The target was enterobactin synthase component D from Enterobacteriaceae, an enzyme needed to make the iron-scavenging molecule enterobactin. The site was a largely helical surface, with a hydrophobic middle bordered by charged side chains.

Target sequence: MFIVTDTFRDLPFIQHAEFGYLRADPALKFCRVRFARTQLQDALFNQYAVPFPSSLAGAVVKRKAEYLAGRICAHYLLRQAGCLEPVLSAADRAPVWPAGWRGSVSHSEDIAIAVVAAEADGRYPGVDIEHLQPGVMLESADMFVSKTEQALLSCCGLDMEWALLLAFSAKESLFKALYPRVQQMFDFDAAAIVAVDPAKQRFTLRLNKTLSDAFAAGSPFSGEYHFSEGTVLTYLC

The starting design was an 81-residue helical minibinder: ETAKELIEEFIDRIEENGGDSEELRIAVKFLRHALFKIDSGNDEWVELVKKVLEKFGDVLIENGFTEEEIKKIIEEIEEEE

Predicted starting complex, target first:
């Protein structure tokens, strides 16, 4: 999925960072970091030039660290492209990208990832990373996939718990990719997973509902996934 | 409205109490989808919140919630239905 072109560290907070691009779409740049939550201090926001949003006032260390790590990823990518403007936060906590830029940010445990592309490239990326939590996807499947989808996932050639996590993450990636263009909220039943190709590590979602004139019911969306070290990473554009 | 306020307060408490739990992070994602259902006028938000409390109840208790608090939240969302 990713081609790593550089790595860096910025101890103690940034333990390891990878920078590069998507193999299938080199215009899409990515940054992934492992960060040390126990090393968070509020002063790090100033050191990394990340604006401290009012919504984080009083937040626990974990939440502050995740926010900071994600913005460090996003800002690193923007700066490599010559953009010095920060990624801000909307009232609904959605990232607000600088003019001319699009992106997606995700985090799980001590990992954060960002993907960025120029708006002129016509790309609307969505990315999501999730750690497998034993039993959670099996016990909660009826909350995010239909019986038809569960039948498909049970036969797609993946372990069922991993297949469910893939479907969960794929739908989160779809939400992030479509939200800027549809500007309306939609939930897990707005789309269905209709295909999984483990040989190519690809998936296909299809809309169950019309979300806008451009996104009619039945519209397909294909993406890529990658399993690594207890995680799934999904990408859609 | 009052239903959104109840769910937003519940999310805030989970994020305050359960900061290290990735399982509760997943629970919060489902709760944000319940907010989407309220905004779209989909009455299924009550069932979704009840499922969250059922499926994630044990981890909620492990992270500072009591059975009484969970029961009270259920009663409050049923009154909003």
């Amino acid at each position: 999925m990713f081609i790593v072109t550089d790595t860096f560290r910025d101890l103690p907070f940034i333990q390891h960072a990878e920078f590069g691009y998507l193999r299938a779409d080199p215009a899409l740049k990515f940054c992934r970091v492992r960060f040390a939550r126990t090393q968070l201090q509020d002063a790090l926001f100033n050191q990394y030039a990340v604006p401290f949003p009012s919504s984080l006032a009083g937040a626990v260390v974990k939440r502050k660290a995740e926010y900071l790590a994600g913005r460090i990823c996003a800002h690193y990518l923007l700066r490599q492209a010559g953009c010095l403007e920060p990624v801000l936060s909307a009232a609904d906590r959605a990232p607000v990208w600088p003019a001319g830029w699009r992106g997606s940010v995700s985090h799980s445990e001590d990992i954060a990832i960002a993907v960025v592309a120029a708006e002129a490239d016509g790309r609307y990326p969505g990315v999501d990373i999730e750690h497998l939590q034993p039993g959670v996807m099996l016990e909660s499947a009826d909350m995010f996939v239909s019986k038809t989808e569960q039948a498909l996932l049970s036969c797609c050639g993946l372990d069922m718990e991993w297949a469910l996590l893939l479907a969960f993450s794929a739908k989160e990636s779809l939400f992030k990719a479509l939200y800027p263009r549809v500007q309306q909220m939609f939930d897990f039943d707005a789309a269905a997973i209709v295909a999984v190709d483990p040989a190519k590590q690809r998936f296909t979602l299809r809309l169950n509902k019309t979300l806008s004139d451009a996104f009619a019911a039945g519209s397909p969306f294909s993406g890529e996934y990658h399993f690594s070290e207890g995680t799934v990473l999904t990408y859609l554009c | 409205e009052t239903a959104k306020e109840l769910i937003e307060e519940f999310i805030d408490r989970i994020e305050e109490n359960g900061g290290d739990s990735e399982e509760l992070r997943i629970a919060v994602k489902f709760l944000r989808h319940a907010l989407f259902k309220i905004d779209s006028g989909n009455d299924e938000w009550v069932e979704l919140v009840k499922k969250v409390l059922e499926k994630f109840g044990d981890v909620l208790i492990e992270n500072g919630f009591t059975e009484e608090e969970i029961k009270k939240i259920i009663e409050e969302i049923e009154e909003e239905e």

The binder's second helix supplied most of the starting interface. Its Ile26 and Phe30 lay against a patch that included the target's Val136, Met137, Met143, Phe144, Phe168 and Phe188, while its Glu22, Lys29 and Lys37 formed salt bridges. Helix 3 also covered target Met143, and helix 1 reached target Arg63.

Each variant was made from the best design so far, called the baseline, and compared with it. The structures, and every verdict on whether a replacement helped, hurt or preserved binding, came from computation rather than measurement.

## Variant 1: F36W

F36W, in helix 2, left the ranking about where it was and was not kept. Phe36 had rested against the target's Phe175, Met185 and Asp187. Tryptophan retained only the first two, so the larger ring found no additional partner.

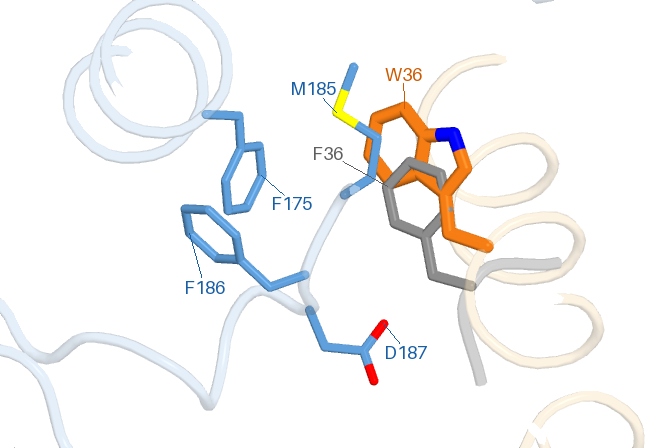
F36W beside target Phe175, Met185 and Asp187, with the old side chain in gray, the new one in orange and the target's residues in blue. Dashes in these pictures mark polar contacts in a single prediction; only those that persist from model to model count as bonds in the text.

## Variant 2: H33N

H33N, also in helix 2, made the design more likely to bind, by the model. Histidine had hydrogen-bonded to target Glu172. Asparagine stayed against the target's Asp187 and Phe188 but bonded to the backbone of Phe188 instead. The compact amide may have suited this spot well enough to outweigh two losses in helix 3, where Lys51 left target Met143 and Lys55 lost its bond to the backbone of target Glu139. This variant became the baseline.

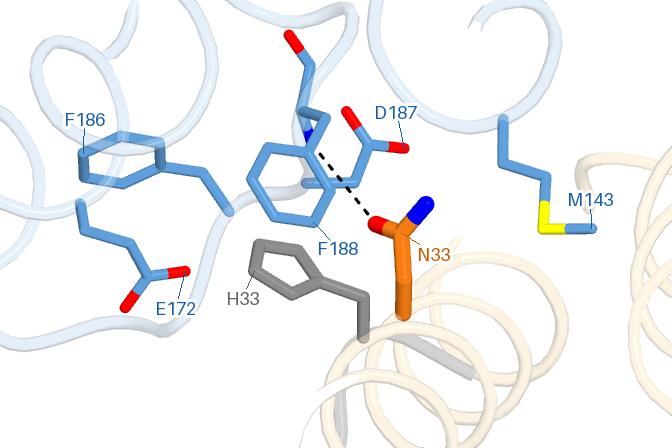
H33N with the target's Glu172, Asp187 and Phe188.

## Variant 3: E22N and F56I

Combining E22N in helix 2 with F56I in helix 3 gave a design that ranked far worse, and both were dropped. Glu22 had formed a salt bridge with target Lys62 and a hydrogen bond to the backbone of target Glu109, while Phe56 had covered the target's Val136 and Met143. The variant could not be placed reliably on the target, so its contacts were unknown. Losing the charge, the aromatic ring or both could have been responsible.

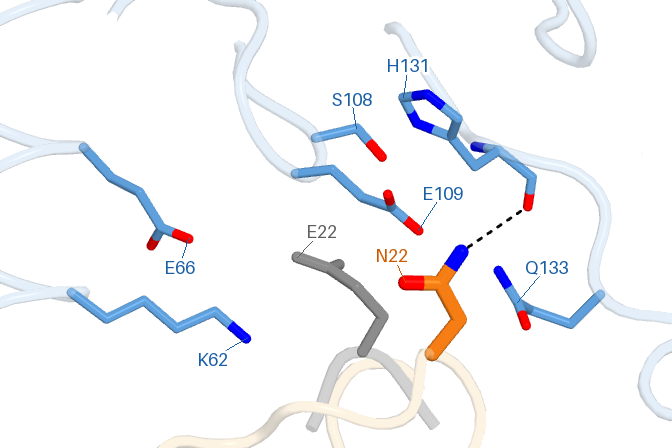
E22N among target residues including Lys62, Glu66, Glu109 and Gln133.

## Variant 4: R32H

With R32H in helix 2, the design ranked about the same, and the baseline stood. Arg32 had sat near target Arg93, a potentially repulsive pairing, whereas histidine made no consistent contact. Any relief may have been offset at binder Asn33, which lost its backbone hydrogen bond and its contact with target Asp187.

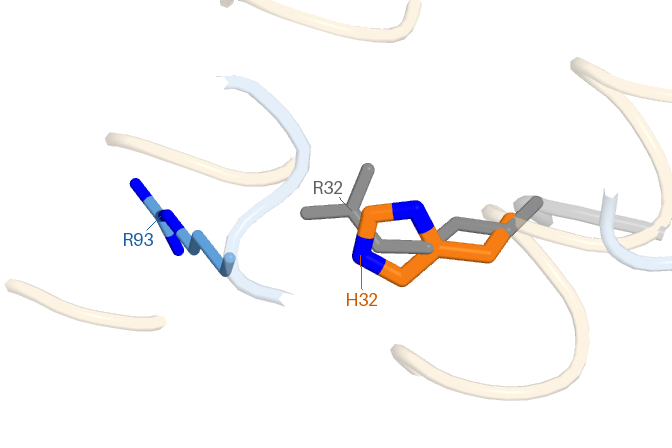
R32H and the target's Arg93.

## Variant 5: E23D and I26T

The helix 2 replacements E23D and I26T left the design far less likely to bind, by the model, and were discarded. Glu23 had leaned on target Val136, which the shorter aspartate only grazed. Ile26 had contacted the target's Val136 and Met137, but threonine reached Val136 alone. A small polar residue probably covered this hydrophobic surface poorly, although the variant did not separate the two replacements.

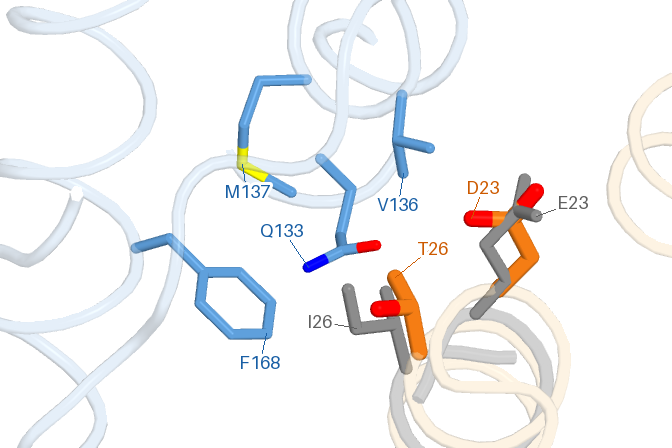
I26T and E23D with target Gln133, Val136, Met137 and Phe168.

## Variant 6: I26F and L48Y

I26F in helix 2, paired with L48Y in helix 3, ranked better. Phe26 kept isoleucine's contacts with the target's Val136 and Met137 and added its Gln133, Leu165 and Phe168. Tyr48 lay against target Met143, as leucine had, and also hydrogen-bonded to its backbone. Elsewhere, binder Glu22 gained a salt bridge with target Arg37, but lost its backbone bond to target Glu109 and came near that residue's negative charge.

Fuller hydrophobic packing and the tyrosine's hydrogen bond were both plausible contributors, and neither could be credited alone. Both replacements entered the baseline.

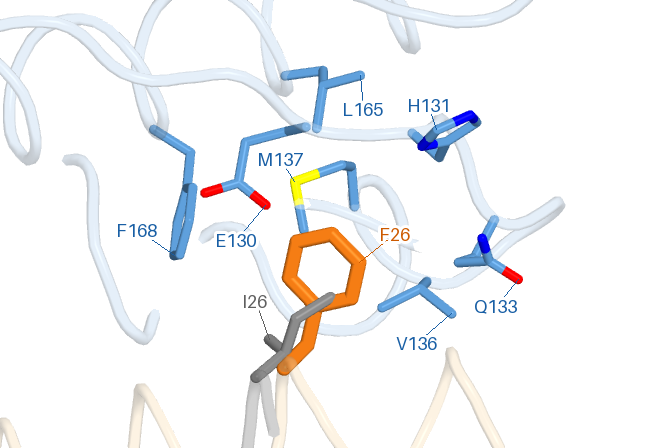
I26F among target residues including Val136, Met137, Leu165 and Phe168.

## Variant 7: D39E

D39E, in helix 2, made no real difference to the ranking and was not adopted. Aspartate and the longer glutamate both merely brushed target Met185. A new packing contact between binder Glu15 and target Arg63 brought no evident benefit.

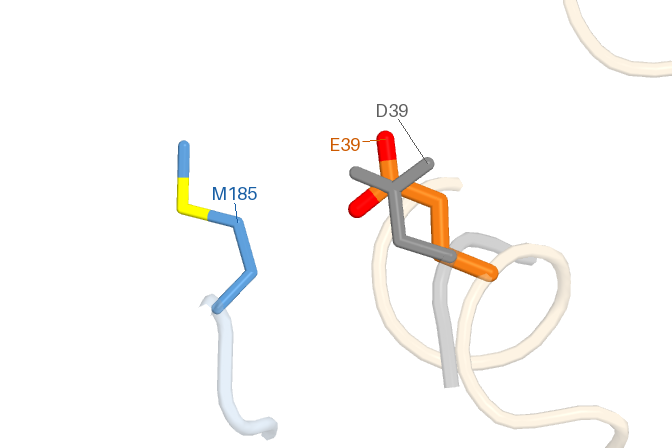
D39E next to target Met185.

## Variant 8: E15R

After the charge reversal E15R in helix 1, the design was about as likely to bind as before, by the model. Glu15 had formed salt bridges with the target's Arg63 and Arg93. Arginine still lay against both, despite bringing a positive charge close to Arg93, and binder Arg32 was no longer near that residue. Those bridges apparently contributed little overall. The baseline kept Glu15.

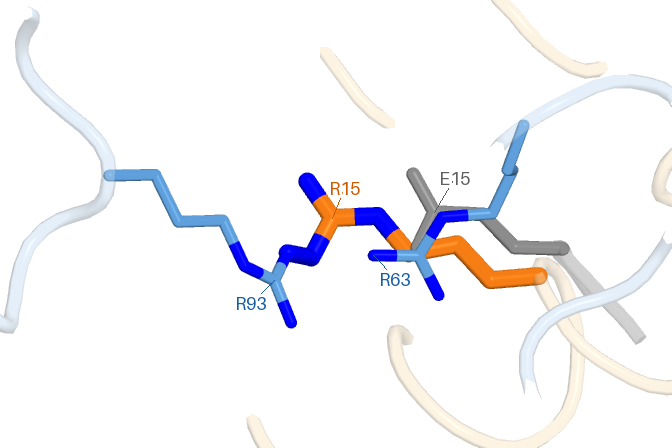
E15R with the target's Arg63 and Arg93.

## Variant 9: E1M, F36A, D39E and K55V

This variant joined E1M at the amino terminus, F36A and D39E in helix 2, and K55V in helix 3, and it ranked better. Position 1 had no lasting target contact in either form. Ala36 gave up the ring's contacts with the target's Phe175 and Phe186 but kept its Met185 and Asp187, and Glu39 now settled against Met185. Lys55 had made a salt bridge with target Asp142 and a backbone hydrogen bond to target Glu139; valine simply nestled against the target's Glu139 and Met143.

The contacts did not readily explain the gain. D39E alone had changed little, which pointed to the other replacements or to their combination. All four were carried forward.

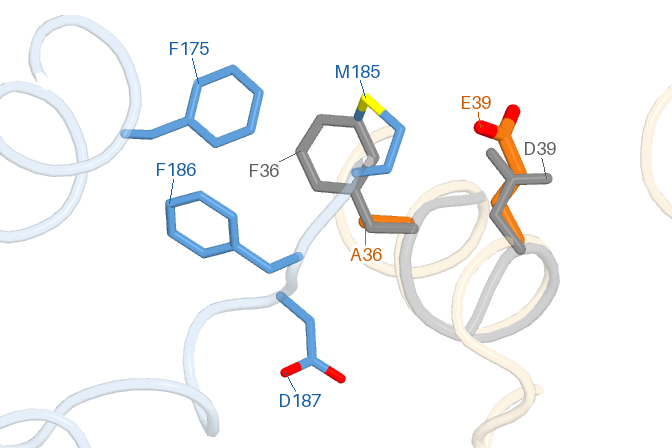
F36A and D39E with target Phe175, Met185, Phe186 and Asp187.

## Variant 10: E23N and R25D

The ranking held steady with E23N and R25D in helix 2, and neither was retained. Arg25 had paired with target Glu66 and hydrogen-bonded to target His107, while sitting near the like charge of target Lys62. Aspartate reversed the arrangement, pairing with Lys62 and facing Glu66, and binder Glu22 lost its own bridge to Lys62. Asn23 loosened the contact with target Val136 but removed a negative charge near target Glu139. These gains and losses may have roughly cancelled.

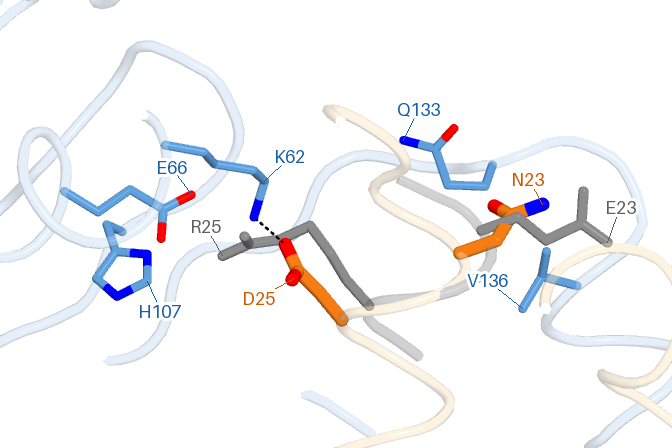
R25D and E23N with the target's Lys62, Glu66, His107, Gln133 and Val136.

## Variant 11: D12E and E16V

D12E and E16V, both in helix 1, ranked about level with the baseline and were set aside. Position 12 traded a faint contact with target Arg93 for one with target Arg63, and position 16 only skimmed target Val60 as either residue. Both seemed too peripheral to matter much.

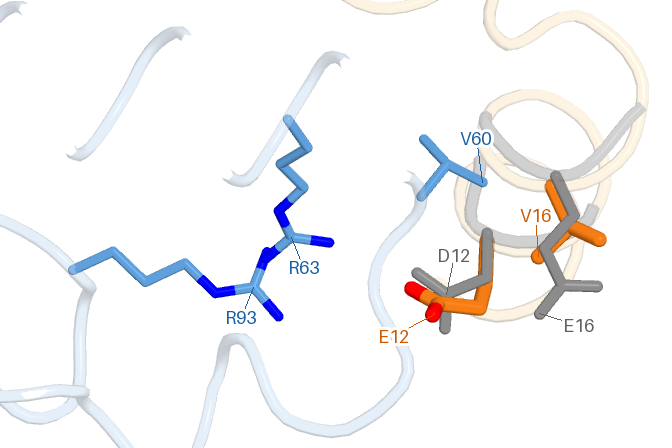
D12E and E16V with target Val60, Arg63 and Arg93.

## Variant 12: E23D and E39A

By the model, E23D and E39A in helix 2 made binding neither more nor less likely, so the baseline stayed. Asp23 remained against target Val136 and was no longer close to target Glu139, while Ala39 lost most of the contact with target Met185. Tolerance of E23D here suggested that I26T had been the main problem in variant 5, though the baselines differed.

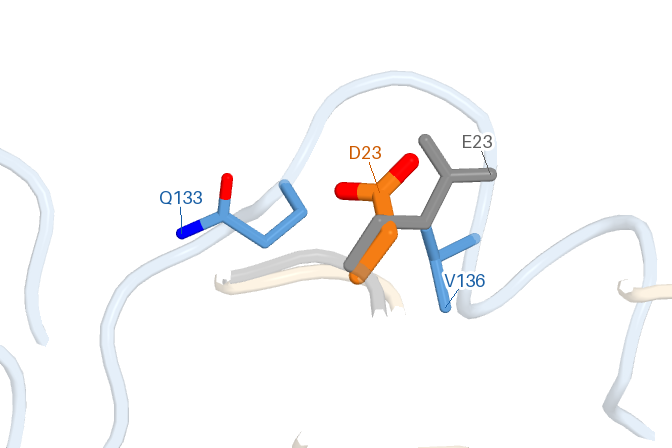
E23D beside the target's Gln133 and Val136.

## Variant 13: K51N

K51N, in helix 3, produced no appreciable shift in rank and was not kept. Lysine had lain along target Met143, which the shorter asparagine scarcely reached, and binder Glu44 was no longer near the like charge of target Asp189. Other binder residues also covered Met143, perhaps making the lysine's share dispensable.

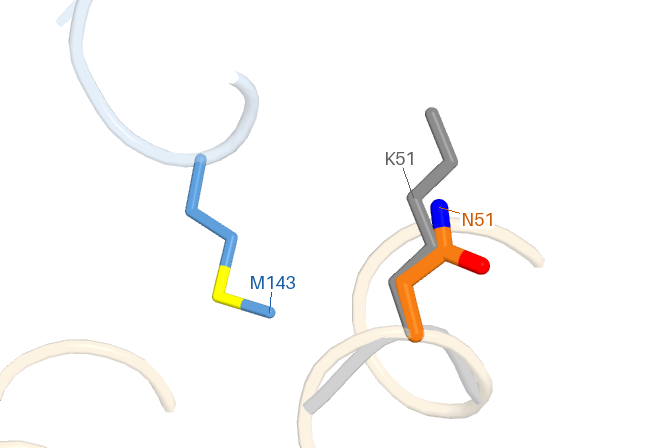
K51N and target Met143.

## Variant 14: E15Y and F26M

A design carrying E15Y in helix 1 and F26M in helix 2 ranked worse and was rejected. Tyr15 rested on target Arg63 without the former salt bridge. Met26 held on to the target's Met137 and Phe168 but lost its Gln133, Val136 and Leu165. Because position 15 had already tolerated a charge reversal, the reduced coverage at position 26 was the likelier cause, although it was not tested alone.

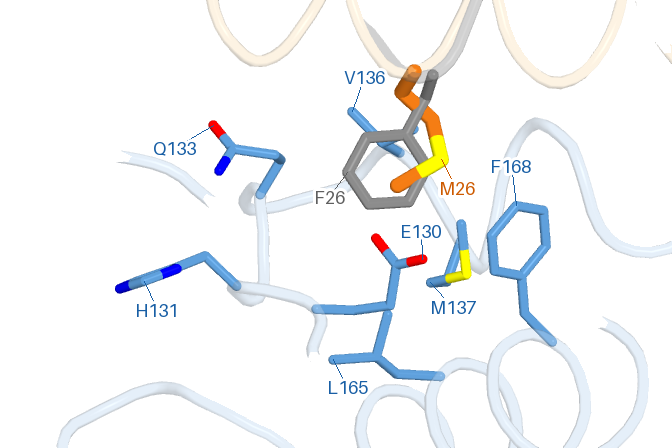
F26M among target residues including Gln133, Val136, Met137, Leu165 and Phe168.

## Variant 15: K51Q

The helix 3 replacement K51Q ranked much like the baseline, which kept its lysine. Glutamine, although longer than asparagine, also made only glancing contact with target Met143. This again suggested that the lysine's packing added little.

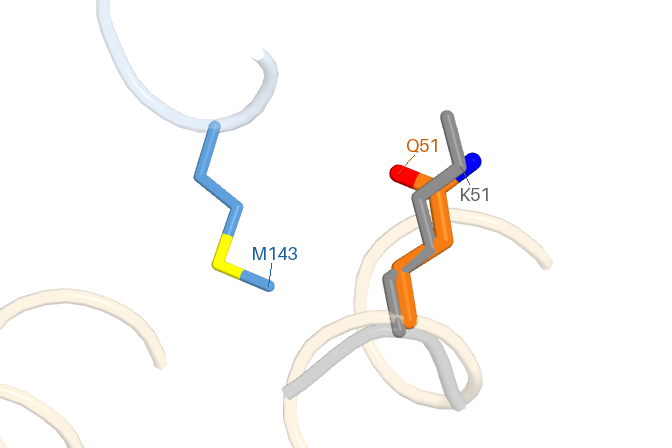
K51Q next to the target's Met143.

## Variant 16: D12E, E22D, F30W and A36D

With D12E in helix 1 and E22D, F30W and A36D in helix 2, the model judged binding far less likely, and none was kept. No dependable bound arrangement emerged, leaving only the old contacts as clues. Asp12 had hardly reached the target, but Glu22 had bridged the target's Arg37 and Lys62. Phe30 had sat among the target's Ser140, Met143, Phe144, Phe168 and Phe188, and Ala36 against its Met185 and Asp187.

A shorter acid at 22 might have missed its partners, tryptophan might have crowded the space around 30, and an acid at 36 might have repelled target Asp187. These possibilities could not be told apart.

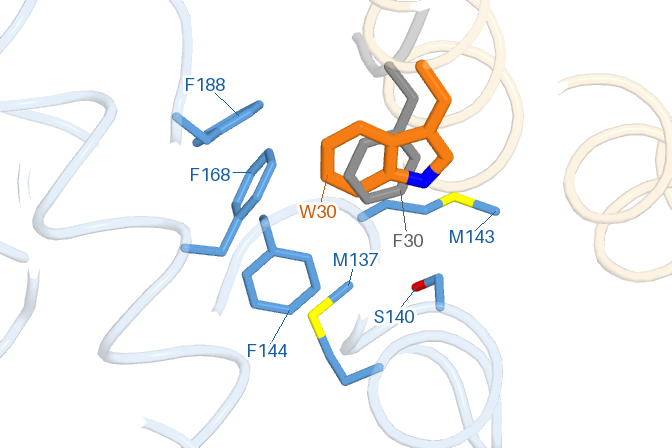
F30W with target Met137, Ser140, Met143, Phe144, Phe168 and Phe188.

## Variant 17: D12E

On its own, D12E in helix 1 left the ranking essentially unchanged and was not taken up. Aspartate's marginal contact with target Arg93 gave way to no regular contact at all. The drop in variant 16 therefore probably came from one or more of its helix 2 replacements.

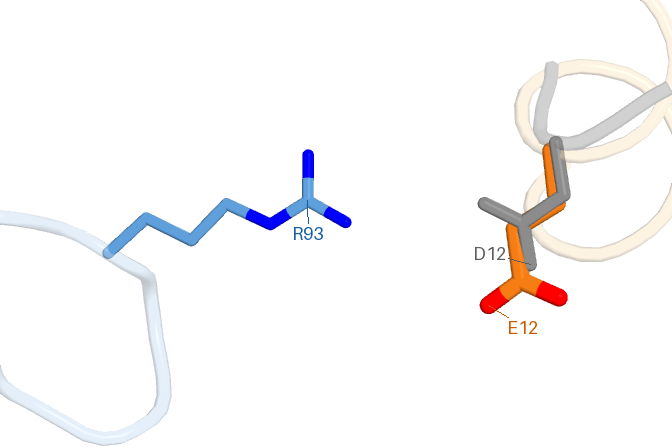
D12E and the target's Arg93.

## Variant 18: D20Q and Y48F

D20Q, in the loop before helix 2, and Y48F, in helix 3, together ranked on a par with the baseline, which remained in place. Gln20 lost aspartate's salt bridge with target Arg37 and only brushed target Lys62. Phe48 stayed against target Met143 without the backbone hydrogen bond. Elsewhere, binder Phe26 gained contact with target Glu130, while binder Glu22 and Val55 left target Gln133 and Met143, respectively. Neither the bridge from position 20 nor the tyrosine hydroxyl appeared essential.

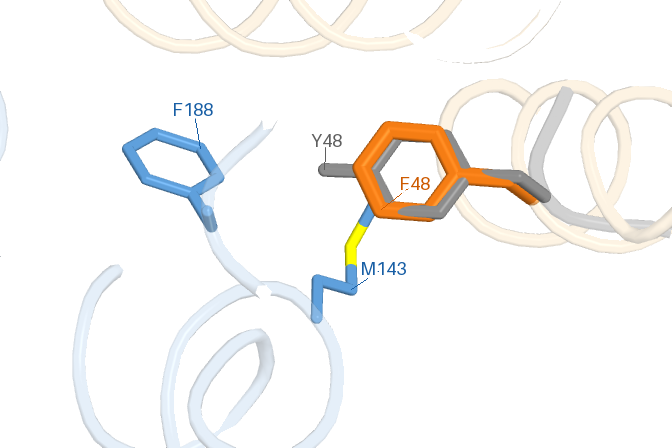
Y48F with target Met143 and Phe188.

## The final design and what the target favored

The best design overall was variant 9: MTAKELIEEFIDRIEENGGDSEELRFAVKFLRNALAKIESGNDEWVEYVKKVLEVFGDVLIENGFTEEEIKKIIEEIEEEE

It carried E1M, I26F, H33N, F36A, D39E, L48Y and K55V. It ranked far better than the starting design, and its interface was predicted with confidence.

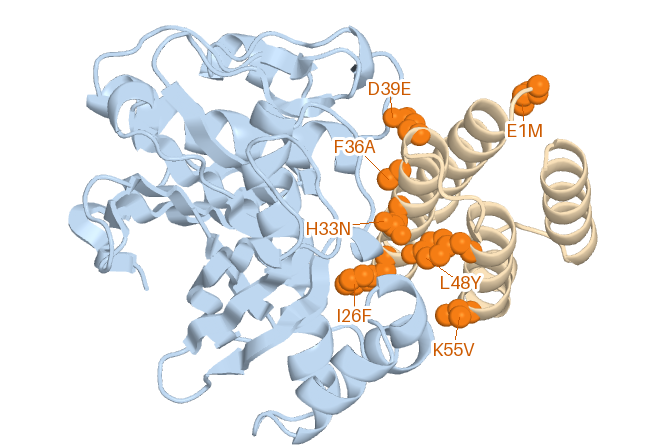
The whole final complex, with the target in pale blue, the binder in pale orange and the side chains that differ from the start as orange spheres.

The predictions favored a binder whose second helix laid two phenylalanines, at 26 and 30, on the target's hydrophobic patch. Position 26 appeared to need broad nonpolar coverage, since variants with threonine or methionine there ranked worse. At 33, asparagine bonding to the backbone of target Phe188 gave the only gain traceable to a single replacement. Helix 3 completed the cover over the target's Met143 and Val136 through Tyr48, Val52, Val55 and Phe56, with phenylalanine also acceptable at 48.

Around this core, the favored design matched charges: binder Glu22 with target Arg37 and Lys62, binder Lys29 with target Glu130, and binder Lys37 with target Asp187 and Asp189, although neither of those binder lysines was ever varied. Binder positions 12, 15, 16, 20, 23, 25, 32, 39 and 51 each tolerated at least one replacement, and 36 did not need a ring.

The predictions argued against a small polar residue at 26. They also counselled caution over shortening or neutralizing Glu22, enlarging Phe30, shrinking Phe56 or putting an acid at 36, each of which appeared only alongside other replacements in a variant that ranked far worse.